Q: The target is the cyanophage baseplate Pam3 plug gp18 domain-containing protein from Bacillota, possibly just one domain of it: MKNEYIPIDKELCPYEFSIQIGVELFRIEVLYNDVGDFFSVSLYREEEALVLGEKLVYGVPLFADMYTQAFPAPTIVPLDESGEENTVTYDNLGDSVFLVVDNQ

The starting design is an 82-residue minibinder: GKKEKRKFSIRLPVNGEKKEIIVDALVEKDGDELKVLSAKVRDENVDVEILDAYVKDDVLFATVKRKLGGMTIRYKARMKPQ

Co-folded model of the target and the binder:
């Protein structure tokens, strides 16, 4: 598969990365909840929080809510290249499940 | 301090293919710590920039800067010694 992805290092959580689009700078924070074995993501534009604590769900684009359309990035989706996974866990993120970037 | 060259690696997607990327770092001892003076991807044809690099426990930590389509992405990464 020749998709691009953002390589998340789950051992560095709380993890962050930034996306620059034109003059806009966005910051995404990734947190791990070890009680529920899930990740959550938050989106910031400069110092303004646009989305807080959205659960990272397999196959669901990040920040897809209508109220977050101020985020003009390509679609970012947690996906398994093989199609065998159907959830995002600590054990599979970065190994079989990746944040796949779909340039439109 | 004495300046030394160190090699580190990380696997990254390049043109849709996961490749091992070698990073050459110039370091200098400052007391008990190593300061990173520079860090560069060895292959000049790979459009990957290494920023804000430091060494901890023989691991190179840095911000990796990449361009993907119309966006520039910066993310933190660990690079293992070679």
């Amino acid at each position: 598969m020749k998709n691009e992805y953002i390589p998340i290092d789950k051992e560095l959580c709380p993890y962050e990365f930034s996306i620059q689009i034109g003059v806009e700078l966005f910051r995404i924070e990734v947190l791990y909840n070890d009680v529920g074995d899930f990740f959550s993501v938050s989106l910031y534009r400069e110092e303004e929080a646009l989305v807080l604590g959205e659960k990272l769900v397999y196959g669901v684009p990040l920040f897809a809510d209508m109220y977050t359309q101020a985020f003009p990035a390509p679609t970012i989706v947690p996906l398994d290249e093989s199609g065998e996974e159907n959830t995002v866990t600590y054990d599979n993120l970065g190994d079989s499940v990746f944040l796949v970037v779909d340039n439109q | 301090g004495k300046k030394e060259k160190r090699k580190f690696s990380i696997r990254l997607p390049v043109n849709g293919e996961k490749k091992e990327i070698i990073v050459d770092a110039l370091v200098e001892k400052d007391g008990d710590e190593l300061k990173v003076l520079s860090a560069k991807v060895r292959d000049e044809n790979v459009d990957v920039e290494i920023l804000d690099a430091y060494v901890k426990d023989d691991v190179l930590f840095a911000t990796v800067k990449r361009k993907l389509g119309g966006m520039t992405i910066r993310y933190k990464a660990r690079m293992k010694p070679q």

Where do they meet?

A: The binder's sixth strand runs alongside a target strand, with Thr72, Arg74 and Lys76 making backbone hydrogen bonds to the target's Gln20, Ser18 and Tyr15. Binder side chains also reach the target's N-terminal loop and a hydrophobic patch around Val101. All structures and outcomes here come from models, with no experimental test.

Q: Each step mutates the binder's best version so far, the template. How does arginine 78 to valine compare with it in predicted affinity?

A: It falls short. Arg78, on the sixth strand, forms salt bridges with the target's Asp9 and Glu11 and rests against Leu12. Valine only grazes Asp9 and Leu12, probably lacking both the reach and the charge for this acidic loop.

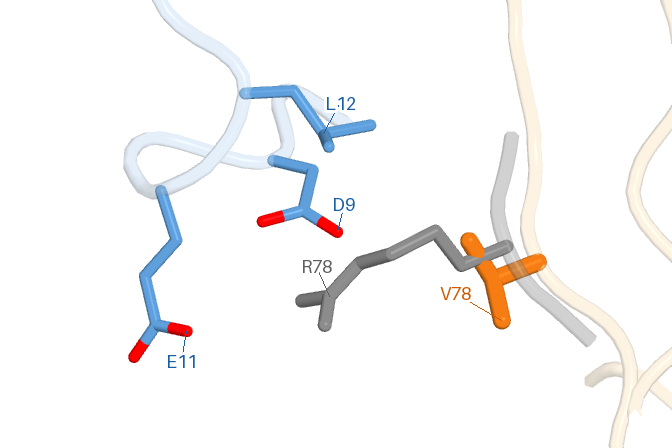
Arginine 78 to valine near the target's Asp9, Glu11 and Leu12, with the old side chain gray, the new one orange and target residues blue. In every panel, a dashed line is a polar contact in that particular model; the discussion ignores those that don't recur across predictions.

Q: Does combining proline 13 to leucine, leucine 68 to lysine and isoleucine 73 to threonine sacrifice predicted binding strength?

A: Yes, it is predicted to weaken. On the first, fifth and sixth strands, the original residues touch the target's Tyr5, Glu4 and Ile6, respectively. The variant has no reliable placement. Lost nonpolar contact may be responsible, but no single mutation can be blamed.

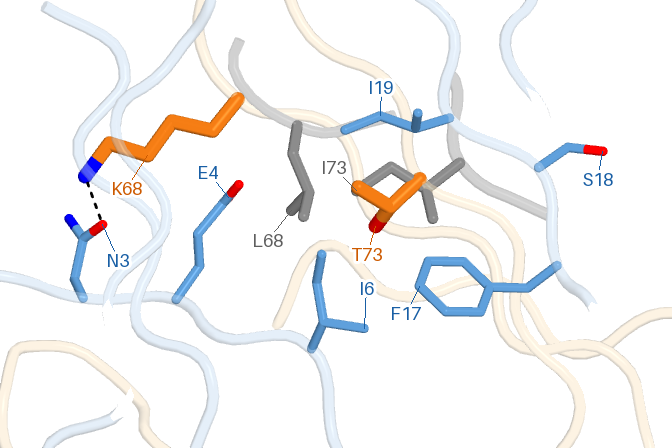
Isoleucine 73 to threonine and leucine 68 to lysine, with the target's Glu4, Ile6 and Ile19.

Q: Is arginine 11 to glutamate with threonine 72 to isoleucine and arginine 74 to threonine a gain, a loss or neutral?

A: About neutral in the predictions, so the template stays. Binder position 11, on the first strand, makes no lasting contact either way. Positions 72 and 74 keep their backbone bonds, Ile72 adds contact with the target's Gln20, and the binder's Lys18 meets the target's Phe98. The mutations could be individually minor or could offset one another.

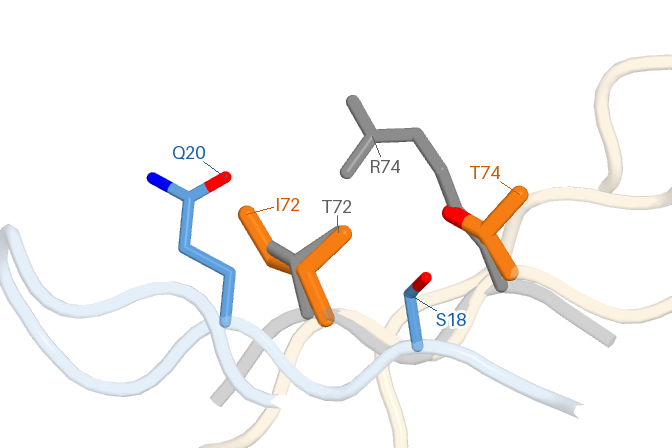
Threonine 72 to isoleucine and arginine 74 to threonine beside the target's Ser18 and Gln20.

Q: How does isoleucine 73 to aspartate compare with the template?

A: Its predicted affinity falls far short. Ile73 lies against the target's Ile6, whereas with aspartate the complex cannot be modelled with confidence. Burying a charge against a hydrocarbon side chain is probably costly.

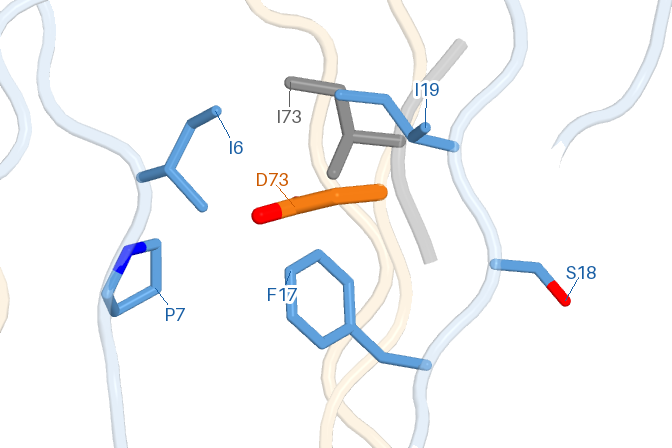
Isoleucine 73 to aspartate among the target's Ile6, Phe17 and Ile19.

Q: Does tyrosine 75 to phenylalanine cost any strength?

A: No, predicted strength is roughly preserved, and the template is unchanged. Both rings sit against the target's Pro7 from the sixth strand, which suggests the hydroxyl contributes little.

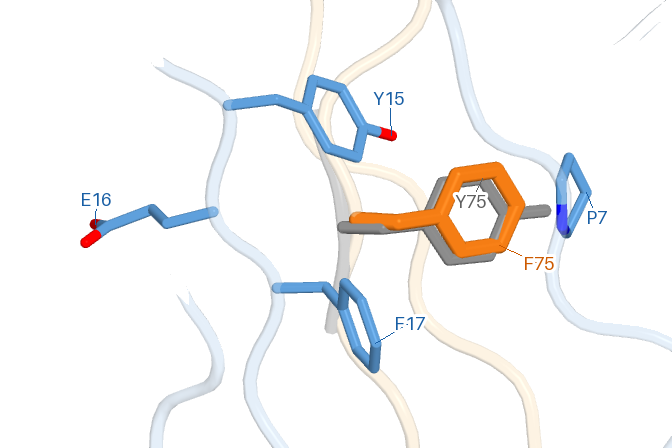
Tyrosine 75 to phenylalanine near the target's Pro7, Tyr15 and Phe17.

Q: Gain, loss or neutral for valine 14 to isoleucine, isoleucine 73 to leucine and tyrosine 75 to glutamine together?

A: A predicted gain, and all three enter the template. Gln75 keeps the contact with the target's Pro7, adds Phe17, and hydrogen bonds to Tyr15 and the Pro7 backbone. Leu73 reaches Ile19 as well as Ile6. Ile14 brushes the target's Glu4, where valine had no steady partner.

Elsewhere, the binder's Arg66 bonds to the target's Tyr5 backbone, Leu68 reaches Val101, and Met71 reaches Ile21. Glutamine's amide and leucine's shape both plausibly suit the site, but the credit belongs to the set.

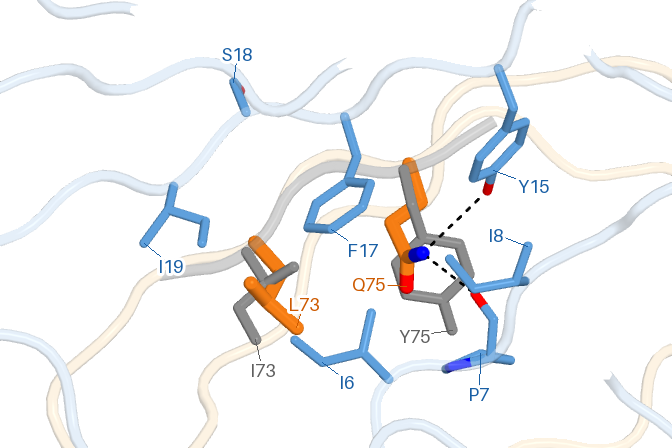
Tyrosine 75 to glutamine and isoleucine 73 to leucine, with the target's Ile6, Pro7, Tyr15, Phe17 and Ile19.

Q: Where does leucine 73 to methionine stand against the template?

A: Below it in predicted affinity. Methionine keeps the target's Ile6 and trades Ile19 for Phe17, while the binder's Leu68 also meets Ile6. These contacts give no clear reason, though a more flexible chain may cost more to hold in place.

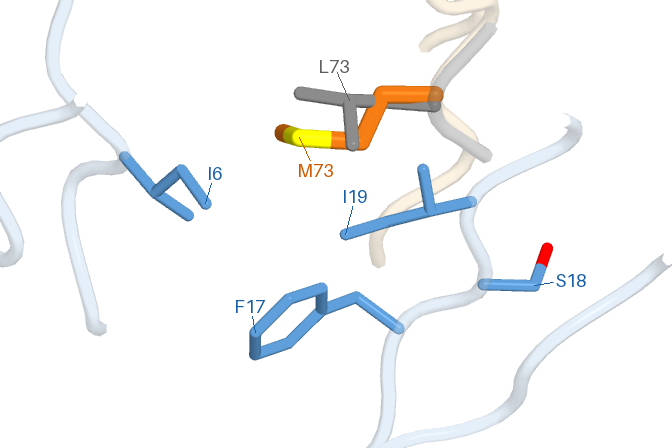
Leucine 73 to methionine among the target's Ile6, Phe17 and Ile19.

Q: Is strength sacrificed by glutamate 17 to isoleucine, leucine 68 to valine and arginine 78 to glutamate?

A: Yes, heavily, according to the prediction. In the template, Glu17 on the second strand skims the target's Lys2, Leu68 contacts Glu4 and Val101, and Arg78 pairs with Asp9. No dependable binding position emerges for the variant. Glutamate facing the acidic loop could be repelled, and valine may be too short, but their effects are not separated.

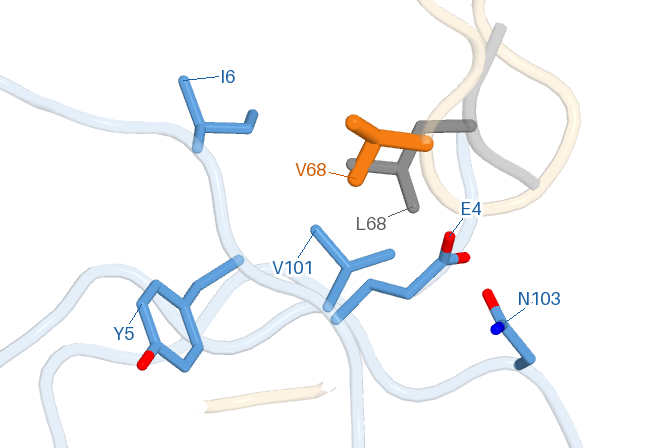
Leucine 68 to valine near the target's Glu4, Ile6 and Val101.

Q: How would you label proline 13 to isoleucine, glutamate 17 to aspartate and leucine 73 to aspartate?

A: A large predicted loss. In the template, Pro13 nestles against the target's Tyr5 and Pro7, Glu17 lightly touches Lys2, and Leu73 meets Ile6 and Ile19. The variant's placement is uncertain. Aspartate 73 was very damaging alone and may be enough to explain this, so little is learned about the other two.

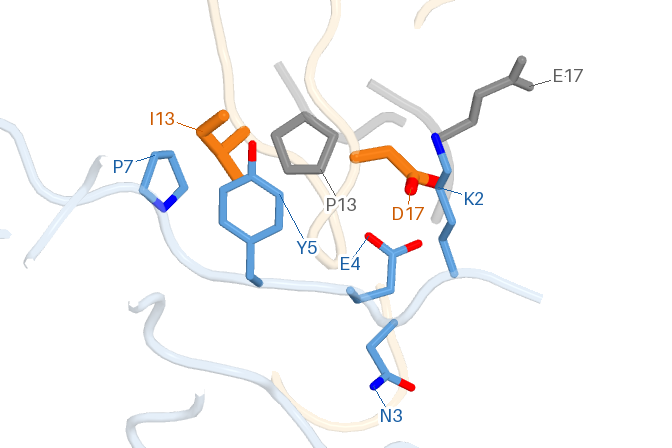
Proline 13 to isoleucine and glutamate 17 to aspartate, laid onto the earlier design's pose, near the target's Lys2, Tyr5 and Pro7.

Q: How does threonine 72 to isoleucine alone compare?

A: It outperforms the template in predicted affinity and is carried forward. The backbone pairing with the target's Gln20 holds, and isoleucine now leans on that residue too, while the binder's Arg74 gains a hydrogen bond to it. Isoleucine keeps the branching that suits a strand and offers more nonpolar surface. That apparently outweighs the contacts lost between the binder's Gly16, Lys18 and Arg78 and the target's Glu4, Tyr5 and Leu12, respectively.

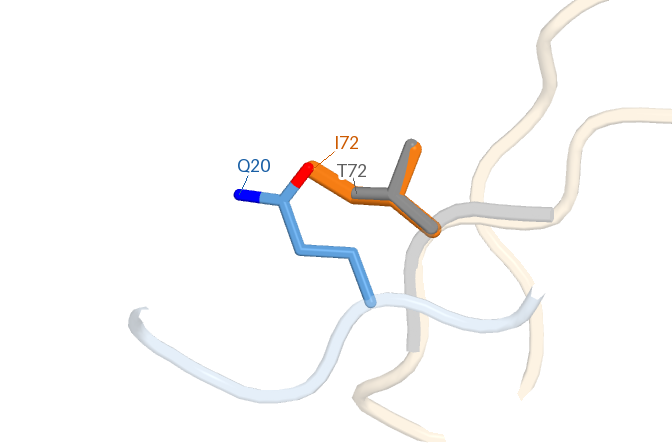
Threonine 72 to isoleucine beside the target's Gln20.

Q: Do alanine 39 to serine, methionine 71 to isoleucine and glutamine 75 to arginine give up strength?

A: Yes, the predicted drop is large. Ala39, on the third strand, has no steady target partner, but Met71 fits among the target's Ile19, Ile21, Pro74 and Val101, and Gln75 bonds to Pro7 and Tyr15. The model cannot place the variant reliably. Isoleucine may lack methionine's reach, or arginine may not fit glutamine's bonding geometry; neither is isolated.

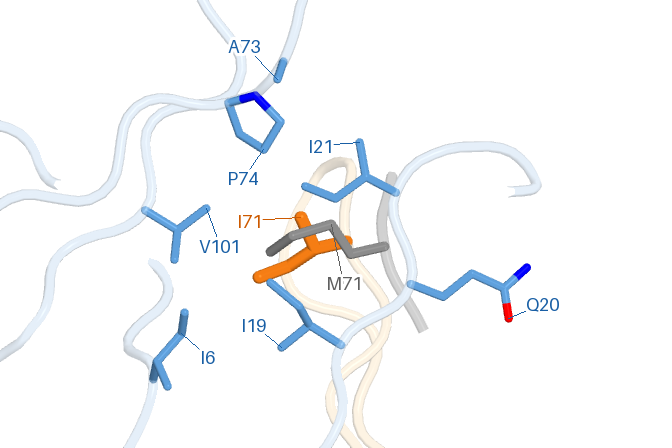
Methionine 71 to isoleucine among the target's Ile19, Ile21, Pro74 and Val101.

Q: Is arginine 11 to glutamate by itself a gain, a loss or neutral?

A: A predicted gain, and it joins the template. Neither side chain touches the target steadily, and the binder's Arg66 loses its bond to the target's Tyr5 backbone. The contacts do not explain this result.

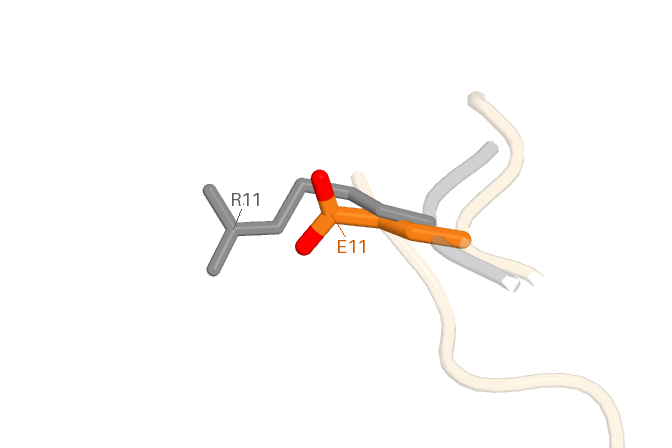
Arginine 11 to glutamate, with no target residue close enough to be drawn.

Q: How does arginine 74 to threonine measure up?

A: It trails the template in predicted affinity. Backbone pairing with the target's Ser18 survives, but the hydrogen bond to Gln20 goes, presumably because threonine is too short. Contacts also shift around the target's Glu4 and Tyr5, and the binder's Phe61 leaves the target's Leu12. This cost may have masked the benefits of Glu11 and Ile72 when the three came together earlier.

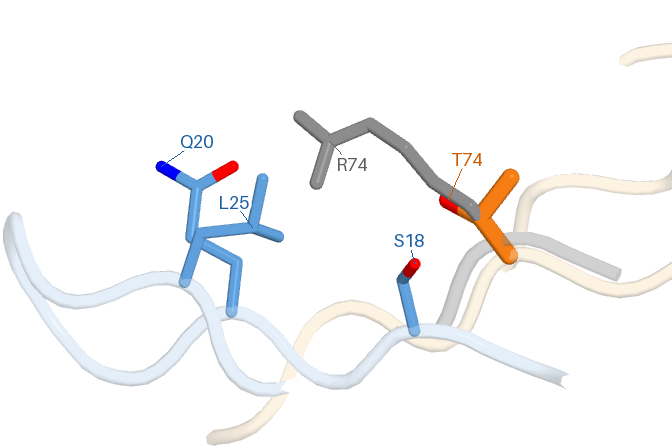
Arginine 74 to threonine near the target's Ser18, Gln20 and Leu25.

Q: Does the set of arginine 42 to glutamate, leucine 68 to phenylalanine and arginine 74 to threonine sacrifice strength?

A: Yes, a great deal in the prediction. Binder position 42, in a loop, has no steady contact before or after. Phe68 keeps leucine's target partners, Glu4, Ile6 and Val101, while Thr74 again lacks the extra bond to Gln20. The binder's Met71, Phe61 and Gly69 lose the target's Val101, Leu12 and Glu4, respectively, though Arg66 regains Tyr5. Thr74 probably contributes, and the ring may crowd Met71.

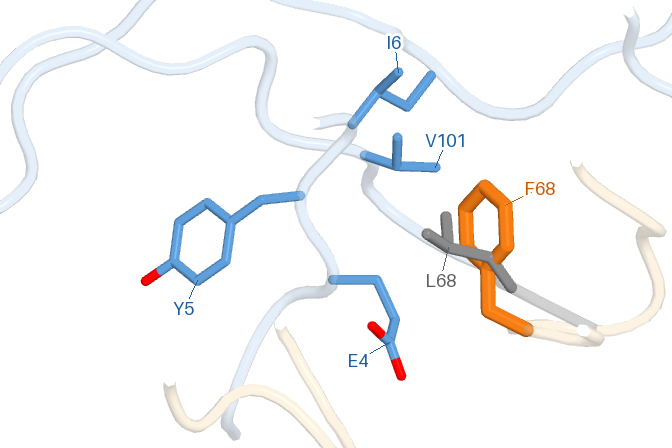
Leucine 68 to phenylalanine beside the target's Glu4, Ile6 and Val101.

Q: Which label fits arginine 78 to alanine?

A: Loss, and a large one as predicted. The salt bridges to the target's Asp9 and Glu11 vanish, leaving only a faint touch on Asp9. Among other shifts, the binder's Phe61 loses the target's Leu12, and Gln75 no longer rests against Pro7. As with valine, the likely cause is the missing long, positive side chain.

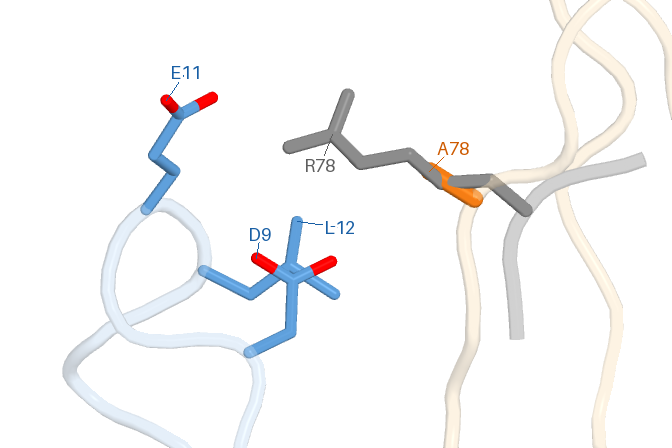
Arginine 78 to alanine near the target's Asp9, Glu11 and Leu12.

Q: How does leucine 68 to phenylalanine alone compare with the template?

A: It falls short in predicted affinity. The ring keeps the target's Glu4 and Val101 but misses Ile6. The binder's Gly69 loses its backbone bond to Glu4, which pairs instead with the binder's Asn15, Gly16 and Arg66. Since phenylalanine did reach Ile6 in the previous combination, bulk disturbing the local fit seems a better explanation than that one contact.

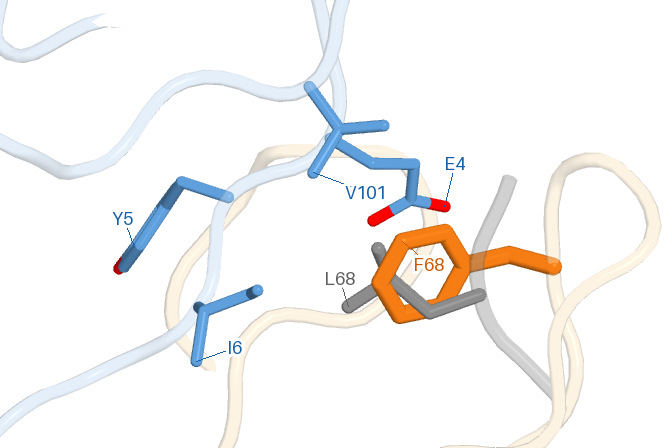
Leucine 68 to phenylalanine with the target's Glu4, Tyr5, Ile6 and Val101.

Q: Which design comes out best overall?

A: The template carrying Glu11, Ile14, Ile72, Leu73 and Gln75. It is predicted to bind far better than the start, with a confidently modelled interface.

Its sequence is: GKKEKRKFSIELPINGEKKEIIVDALVEKDGDELKVLSAKVRDENVDVEILDAYVKDDVLFATVKRKLGGMILRQKARMKPQ

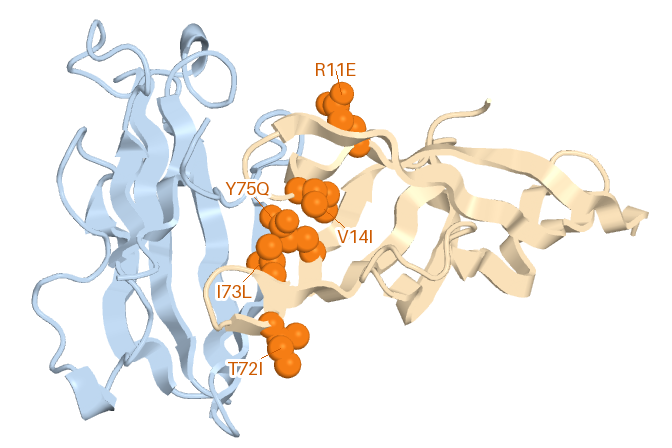
The final complex, with the target pale blue, the binder pale orange and side chains that differ from the start as orange spheres.

Q: What does this target want from a binder?

A: The predictions favor a strand paired with the target's Tyr15, Ser18 and Gln20, with side chains matched to each patch. Nonpolar Ile72 and long, hydrogen-bonding Arg74 both engage Gln20. Aliphatic Leu73 meets Ile6 and Phe17, Gln75 offers an amide to Tyr15 and the Pro7 backbone, and positive Arg78 pairs with Asp9 and Glu11.

The binder's Leu68 and Met71 cover the hydrophobic patch around the target's Val101, and its Pro13 sits against Tyr5 and Pro7, though Met71 and Pro13 were never changed alone. Glutamate is favored at binder position 11 for reasons the contacts do not reveal. The predictions disfavor aspartate and, less strongly, methionine at 73, threonine at 74, phenylalanine at 68, and short, uncharged side chains at 78.